Scientist: The starting design is an antibody Fv against a cytochrome b5 heme-binding domain-containing protein from Actinomycetes.

The target sequence is: MGYTMDQVKANNTSASCWTVIDNNVYNLTNWISSHPGGAGAIRSLCGVDGTSSFKAQHANQSNPASRLSSYLLGPLSR

The starting design is: VH: QVQLVQSGAEVKKPGSSVKVSCKASGGSSFSSDTTISWVRQAPGQGLEWMGGILVGDGETNYAQKFQGRVTITADESTSTAYMELSSLRSEDTAVYYCARTSRSSAMDVWGQGTTVTVSS VL: DIQMTQSPSSVSTSVGDRVTITCRASQDIDDFLAWYQQKPGKAPKLLIYDASKLQSGVPSRFSGSGSGTDFTLTISTLQPEDFATYYCQQSHKTPFTFGGGTKVDIK

The predicted pose of the binder on its target:
Amino acid sequence: MGYTMDQVKANNTSASCWTVIDNNVYNLTNWISSHPGGAGAIRSLCGVDGTSSFKAQHANQSNPASRLSSYLLGPLSR
Amino acid sequence: QVQLVQSGAEVKKPGSSVKVSCKASGGSSFSSDTTISWVRQAPGQGLEWMGGILVGDGETNYAQKFQGRVTITADESTSTAYMELSSLRSEDTAVYYCARTSRSSAMDVWGQGTTVTVSS
Amino acid sequence: DIQMTQSPSSVSTSVGDRVTITCRASQDIDDFLAWYQQKPGKAPKLLIYDASKLQSGVPSRFSGSGSGTDFTLTISTLQPEDFATYYCQQSHKTPFTFGGGTKVDIK
Repeated sequence: MGYTMDQVKANNTSASCWTVIDNNVYNLTNWISSHPGGAGAIRSLCGVDGTSSFKAQHANQSNPASRLSSYLLGPLSR
Repeated sequence: QVQLVQSGAEVKKPGSSVKVSCKASGGSSFSSDTTISWVRQAPGQGLEWMGGILVGDGETNYAQKFQGRVTITADESTSTAYMELSSLRSEDTAVYYCARTSRSSAMDVWGQGTTVTVSS
Repeated sequence: DIQMTQSPSSVSTSVGDRVTITCRASQDIDDFLAWYQQKPGKAPKLLIYDASKLQSGVPSRFSGSGSGTDFTLTISTLQPEDFATYYCQQSHKTPFTFGGGTKVDIK
């Protein structure tokens, strides 16, 4: 069962924040408040495909996947 | 009842360094999701955020004003964070606070403060 | 850096009065704003988070409002223990800057 981009776009606020990273949908709502670089960094990903922005922020890191994986909703449906 | 207990007051000479500790106690410990910030307050002045650390992966952010002089570290196993400020000057005389950032991104638990006095 | 302009810098007031403190951000910070109370010689205490949400254990006479750039802390009926200095702080983007403070003094 997958999630649609329309569902992601509908969750585009700090109160309900979804994004797409590498064709997976994530609910980042609870990360906004704990992000050490500030809530705005996560807020900018809400409701959009955040793959390029996320990778740019983490280009030289092996993978923050353990943090991100705790927010996984499921695959993006085509 | 979470508490943050800081190390005691320090008197330092200009040009030296100070390292302040901040230990969680009172039934709670640091987890990988814990964020600790450092905030200072010069006598008669307002609050100034210096920087913070996400304990689990060690990610730090520093205010540009302190970049190069401040180092924030944390040890999850001892539930202790540290802030070291180098090349001290008289204007670094202040009370230094540590604070835990809650999931609401606000600082909901504060240490008691550590007075650092820099005088020749 | 995001500047937080807090007003007034001080207010002289009486027990029972309604007190309003404003905080203006130099850019949009959504609702990522907190209010703190600080008494002399003590660490700050969180009152309001996410602009309008009351921290556990804080009396309901404290309320916050606003989003974007303009924010307000209100004390509906000032009590003797409310004489203190109040600070706003944004958590939208580092450095997490504070307002300059508002000292609430007895008239």

How does it sit?

Colleague: It has no reliable modelled pose. Every structure here, and every gain, loss or tie in binding, comes from computation rather than measurement. Numbering runs sequentially along each chain. HC and LC mark the antibody's heavy and light chains, and unmarked residues are the target's. Each mutant is compared with the baseline, the best design so far, which changes only when I say so.

Scientist: Would HC Ser32Asp in CDR-H1, with HC Glu59Asp in CDR-H2, tighten or loosen the predicted grip? Neither old residue has known contacts.

Colleague: Neither, likely. HC Asp32 makes a backbone hydrogen bond with Arg67 and HC Asp59 grazes Pro36, apparently too little to matter.

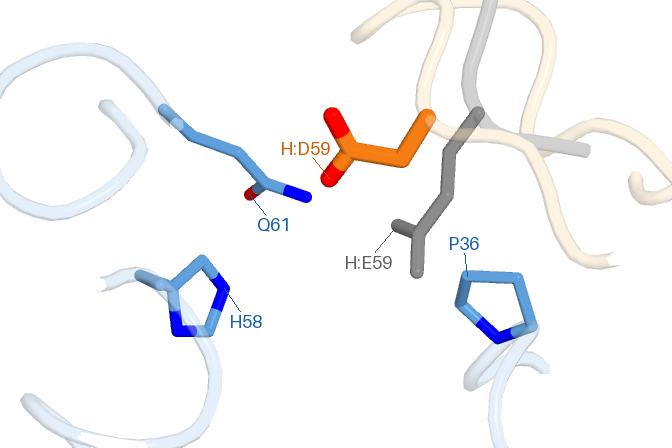
HC Glu59Asp near Pro36, His58 and Gln61, with the old side chain gray, the new one orange and target residues blue. Dashes in these pictures mark polar contacts in a single prediction; the discussion ignores those that don't recur across predictions.

Scientist: Describe the change in predicted affinity from HC Arg103Lys in CDR-H3 plus LC His92Trp in CDR-L3, again without known contacts.

Colleague: Predicted affinity rises, and this becomes the baseline. LC Trp92 forms backbone-to-backbone hydrogen bonds with Ala39 and Gly40 and lies against Gly40 and Arg43, while HC Lys103 only brushes Ser33. A broad indole plausibly suits the helix surface that glycine leaves exposed, though this pair cannot separate the credit.

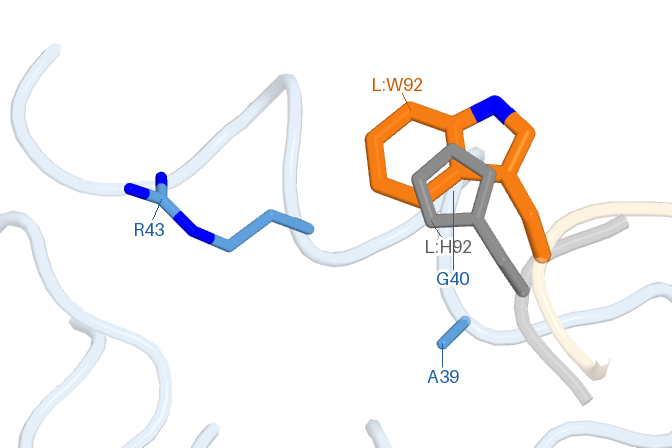
LC His92Trp with Ala39, Gly40 and Arg43.

Scientist: Do HC Leu54Tyr, LC Thr94Ser and LC Phe96Met strengthen binding? HC Leu54, in CDR-H2, touches Pro36. In CDR-L3, LC Thr94 touches Gly37 and bonds to it through the backbone, and LC Phe96 covers Gly37 and Gly38.

Colleague: Yes, predicted binding strengthens, and all three enter the baseline. The new LC residues keep the old contacts, HC Tyr54 reaches Ser34 and Arg67 as well as Pro36, and HC Asn61 now meets Gly37. The tyrosine's wider coverage may help, but it is not isolated here.

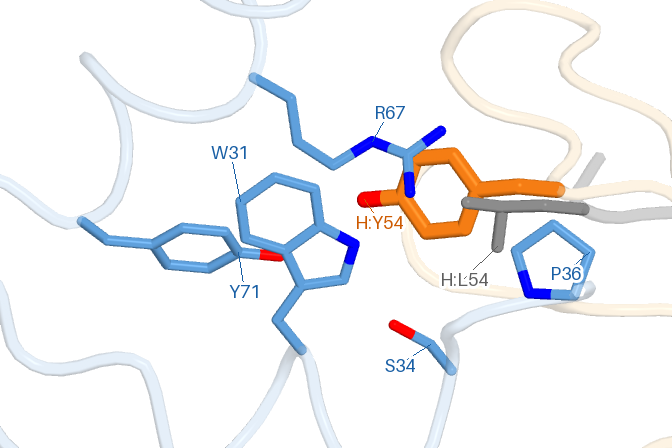
HC Leu54Tyr among Trp31, Ser34, Pro36, Arg67 and Tyr71.

Scientist: LC Phe32, in CDR-L1, rests against Ile32, Ala39 and Arg43. Is LC Phe32Trp affinity-enhancing, affinity-reducing or neutral?

Colleague: Affinity-reducing, by prediction. The tryptophan keeps Ile32 and Ala39 but trades Arg43 for Ser33. The larger ring probably fits less well between these helical residues.

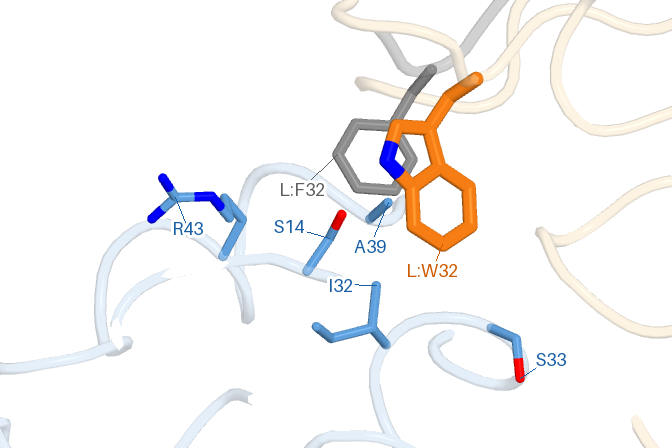
LC Phe32Trp with Ser14, Ile32, Ser33, Ala39 and Arg43.

Scientist: Would HC Asp57Leu, LC Asp31Asn and LC Phe32Tyr tighten or loosen the grip? HC Asp57 forms a salt bridge with Arg67, LC Asp31 has no stable contact, and LC Phe32 has its three partners.

Colleague: Loosen it, the model says. HC Leu57 touches Arg67 but cannot pair with its charge, LC Tyr32 loses Arg43, and LC Asn31 stays unengaged. Either loss could be responsible.

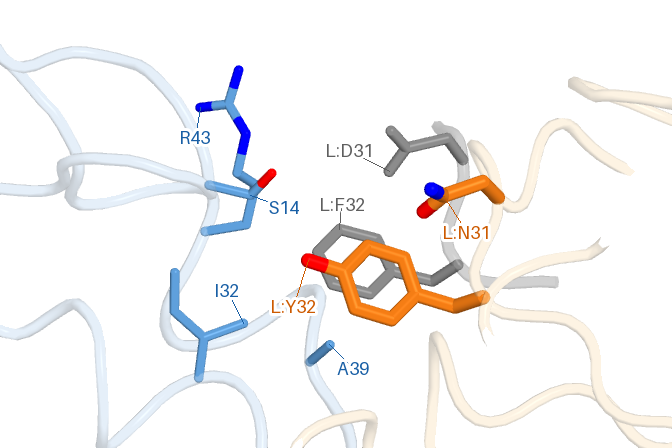
LC Phe32Tyr and LC Asp31Asn with Ser14, Ile32, Ala39 and Arg43.

Scientist: What happens to affinity with LC Phe32Leu plus LC Ser91Gln? The phenylalanine spans Ile32, Ala39 and Arg43, and the serine's backbone bonds to that of Ala39.

Colleague: Predicted affinity falls. LC Gln91 keeps the bond, which needs no particular side chain, but LC Leu32 reaches only Ala39. The missing ring is the likelier cause, though the glutamine could contribute.

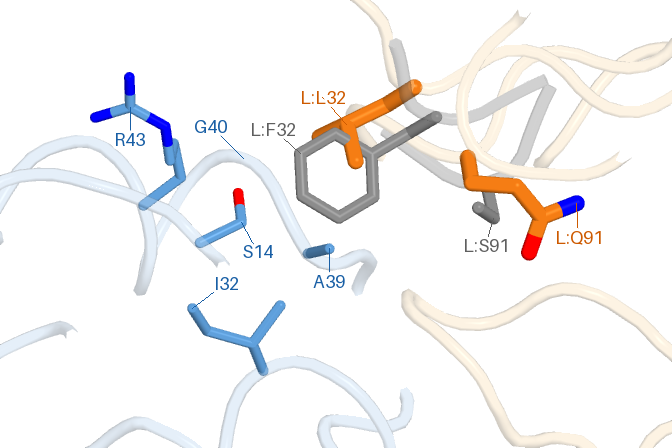
LC Phe32Leu and LC Ser91Gln with Ser14, Ile32, Ala39, Gly40 and Arg43.

Scientist: HC Thr35, in CDR-H1, touches Ser34 and hydrogen-bonds to its backbone. Does HC Thr35Ile strengthen binding?

Colleague: Yes, in the prediction, and it joins the baseline. Isoleucine gives up the hydrogen bond but contacts both Ser34 and His35. Nonpolar packing against this loop seems worth more than the hydroxyl.

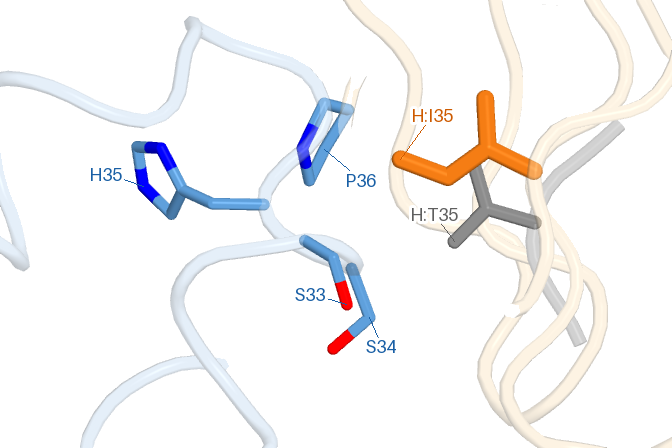
HC Thr35Ile beside Ser33, Ser34, His35 and Pro36.

Scientist: How would you classify HC Tyr54Trp? The tyrosine lies across Ser34, Pro36 and Arg67.

Colleague: Strongly affinity-reducing, as computed. No dependable pose remains, so there are no contacts to read. The double ring may be too bulky here.

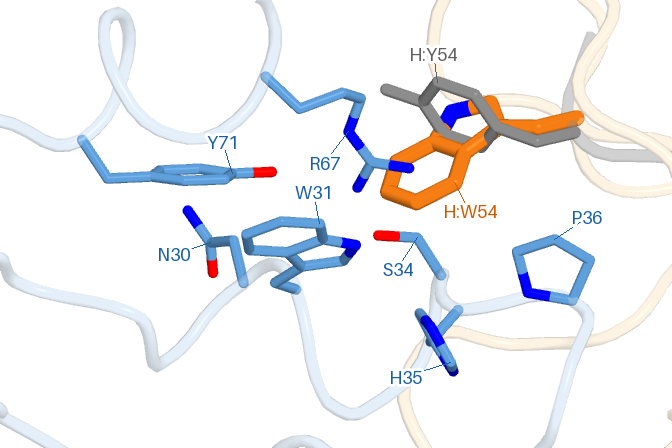
HC Tyr54Trp overlaid on the baseline's pose, among target residues including Trp31, Ser34, Pro36, Arg67 and Tyr71.

Scientist: Would HC Tyr54Ser, replacing that same ring, tighten or loosen the grip?

Colleague: It is predicted to loosen it. Serine keeps Pro36 and hydrogen-bonds to Arg67, and HC Asp57 picks up a salt bridge to Arg67, but Ser34 is lost. Those polar bonds apparently cannot replace the ring's coverage.

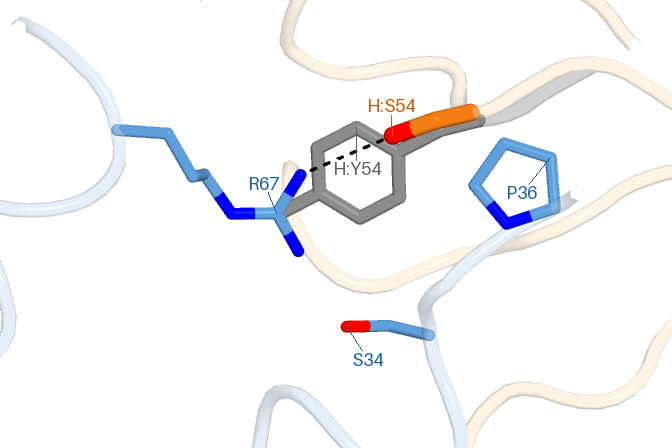
HC Tyr54Ser with Ser34, Pro36 and Arg67.

Scientist: HC Asn61, in CDR-H2, sits against Pro36 and Gly37. Describe the effect of HC Asn61Tyr.

Colleague: Predicted affinity falls sharply. The tyrosine keeps both partners and adds packing and a hydrogen bond with His35. Elsewhere, HC Asp57 gains Asn63, HC Ser105 gains Ser33 and LC Phe32 gains Ser14, while HC Tyr54 loses Ser34 and HC Glu59 loses Pro36. That reshuffling suggests the ring pushes the antibody into a poorer position.

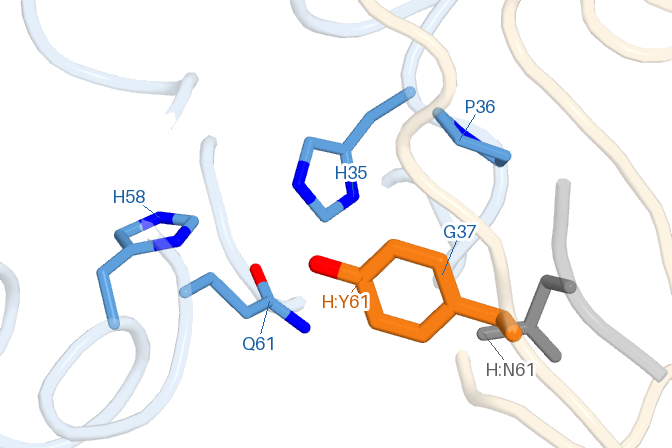
HC Asn61Tyr with His35, Pro36, Gly37, His58 and Gln61.

Scientist: Do HC Ile35Met, HC Tyr54Lys and LC Ser91Tyr strengthen binding? The isoleucine touches Ser34 and His35, the tyrosine spans Ser34, Pro36 and Arg67, and the serine has its backbone bond to Ala39.

Colleague: No, modelled binding gets weaker. HC Met35 trades His35 for Pro36. HC Lys54 leaves Arg67, touching Trp31, Ser34 and Pro36 and hydrogen-bonding to Tyr71. LC Tyr91 keeps the backbone bond. HC Asp57 and HC Glu59 engage Arg67, and HC Ser105 meets Ser33. Flexible chains may fit less snugly than the residues they replace, but no single mutation can be blamed.

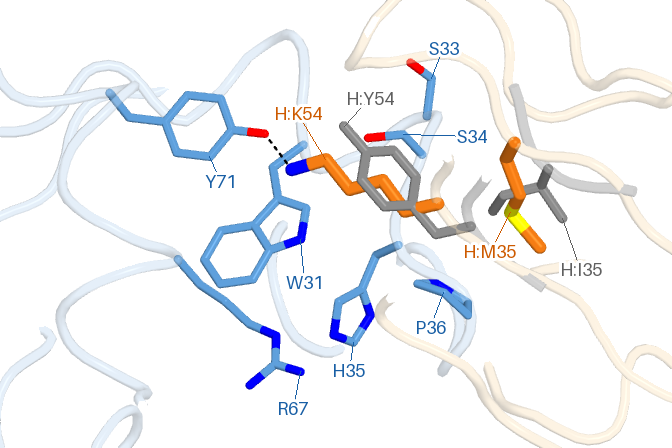
HC Tyr54Lys and HC Ile35Met among target residues including Trp31, Ser34, His35, Pro36, Arg67 and Tyr71.

Scientist: HC Asp33, in CDR-H1, only skims Ser34. Is HC Asp33Arg enhancing, reducing or neutral?

Colleague: Markedly affinity-reducing, by prediction. The arginine finds no lasting partner, although HC Asp57 gains its salt bridge to Arg67. The contacts don't explain the drop; reversing the charge might disturb the antibody's own loop.

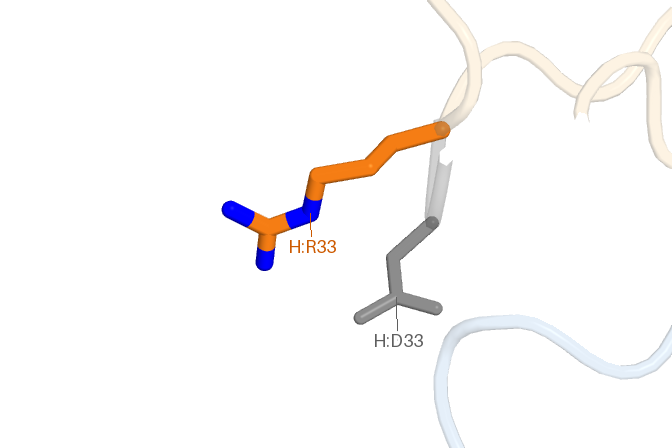
HC Asp33Arg, with no target residue close enough to draw.

Scientist: Would LC Trp92His tighten or loosen the grip? The tryptophan covers Gly40 and Arg43, with backbone bonds to Ala39 and Gly40.

Colleague: Loosen it greatly, the model says, leaving no reliable pose. This reversal isolates the position, and suggests that histidine's smaller, more polar ring cannot anchor the antibody on this helix.

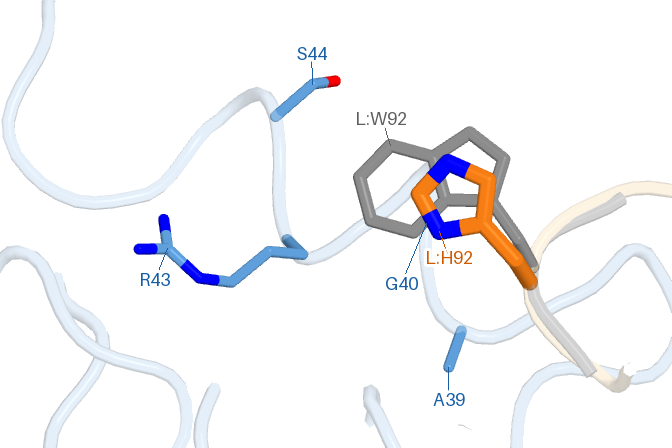
LC Trp92His with Ala39, Gly40, Arg43 and Ser44.

Scientist: HC Ser104, in CDR-H3, just brushes Ser33. What does HC Ser104Ala do to affinity?

Colleague: Predicted affinity holds about steady, so the serine stays. Alanine makes the same faint contact, suggesting that the hydroxyl contributes little.

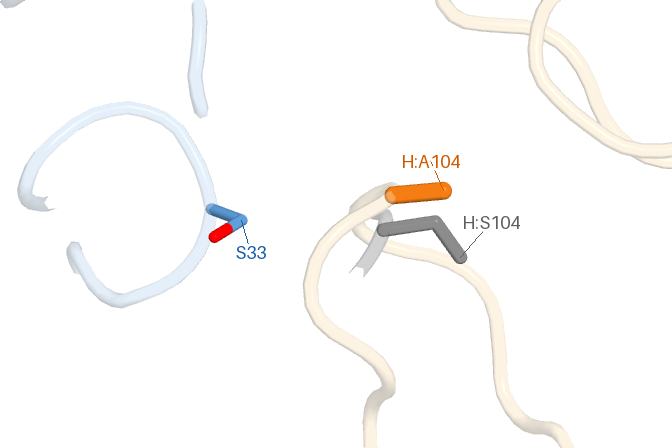
HC Ser104Ala beside Ser33.

Scientist: Do HC Tyr54Gln, HC Glu59Thr and LC Ser94Asp strengthen binding? The tyrosine covers Ser34, Pro36 and Arg67, the glutamate touches Pro36, and the serine rests on Gly37 with a backbone bond.

Colleague: No, predicted binding gets far weaker, with no trustworthy pose. Removing the ring and putting a charge beside Gly37 could both hurt, but the three effects cannot be separated.

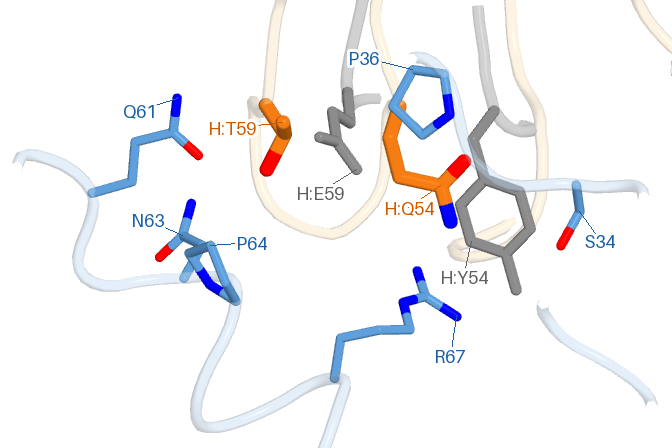
HC Tyr54Gln and HC Glu59Thr with Ser34, Pro36, Gln61, Asn63, Pro64 and Arg67.

Scientist: HC Ser102, in CDR-H3, has only a glancing contact with Ser33. How would you classify HC Ser102Leu?

Colleague: Affinity-enhancing, as computed, and it enters the baseline. Leucine has no consistent target contact, so the interface offers no explanation. It might steady the antibody's own loop.

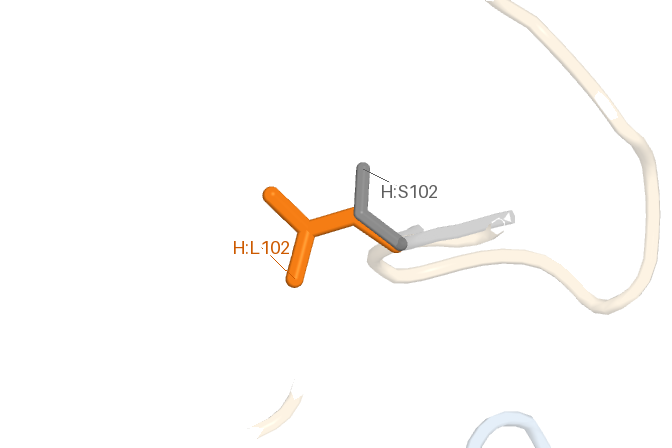
HC Ser102Leu, with no target residue close enough to draw.

Scientist: HC Ile35 now touches Ser34, His35 and Pro36. Would HC Ile35Phe tighten or loosen the grip?

Colleague: It is expected to loosen it considerably. Phenylalanine retains only Pro36. HC Tyr54 loses Pro36, HC Asn61 loses Gly37, and HC Lys103 loses a backbone hydrogen bond to Ser33. Salt bridges from HC Asp57 and HC Glu59 to Arg67, and an LC Phe32 contact with Ser14, do not compensate. The ring probably crowds the loop out of place.

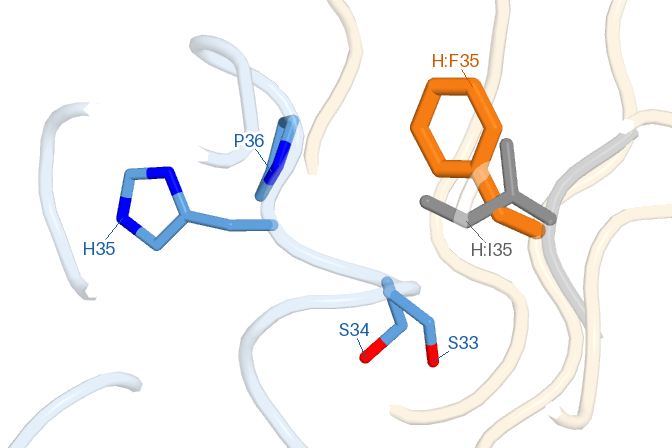
HC Ile35Phe with Ser33, Ser34, His35 and Pro36.

Scientist: Which design is best overall?

Colleague: The one combining HC Thr35Ile, HC Leu54Tyr, HC Ser102Leu and HC Arg103Lys with LC His92Trp, LC Thr94Ser and LC Phe96Met. It is predicted to bind far better than the start, with a confidently modelled interface.

Its sequence is: VH: QVQLVQSGAEVKKPGSSVKVSCKASGGSSFSSDTIISWVRQAPGQGLEWMGGIYVGDGETNYAQKFQGRVTITADESTSTAYMELSSLRSEDTAVYYCARTLKSSAMDVWGQGTTVTVSS VL: DIQMTQSPSSVSTSVGDRVTITCRASQDIDDFLAWYQQKPGKAPKLLIYDASKLQSGVPSRFSGSGSGTDFTLTISTLQPEDFATYYCQQSWKSPMTFGGGTKVDIK

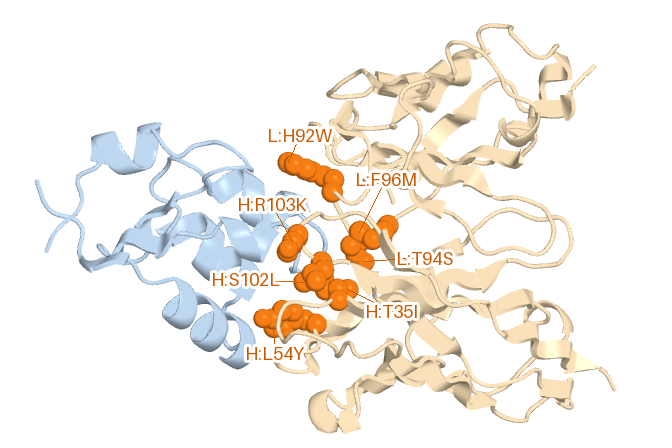
The final complex, with the target pale blue, the antibody pale orange and side chains that differ from the start as orange spheres.

Scientist: What does this target want from a binder?

Colleague: The predictions favor a close fit around the loop from Ser33 to Gly38 and the helix after it. On the loop, they favor a branched nonpolar residue at HC Ile35, a single aromatic ring at HC Tyr54 and a compact side chain at HC Asn61. HC Glu59 also touches Pro36, HC Lys103 bonds to Ser33, and LC Ser94 and LC Met96 cover the glycines.

On the helix, they favor the broad indole of LC Trp92 and the plain ring of LC Phe32, both reaching Arg43, which also pairs with LC Asp30. Backbone bonds from LC Ser91, LC Trp92 and LC Ser94 complete the fit. Away from the contacts, they prefer leucine to serine at HC 102.

They disfavor oversized rings at HC 35, HC 54, HC 61 and LC 32, shrinking HC Tyr54 or LC Trp92, and arginine at HC 33. Extra salt bridges to Arg67 do not make up for lost packing in these models.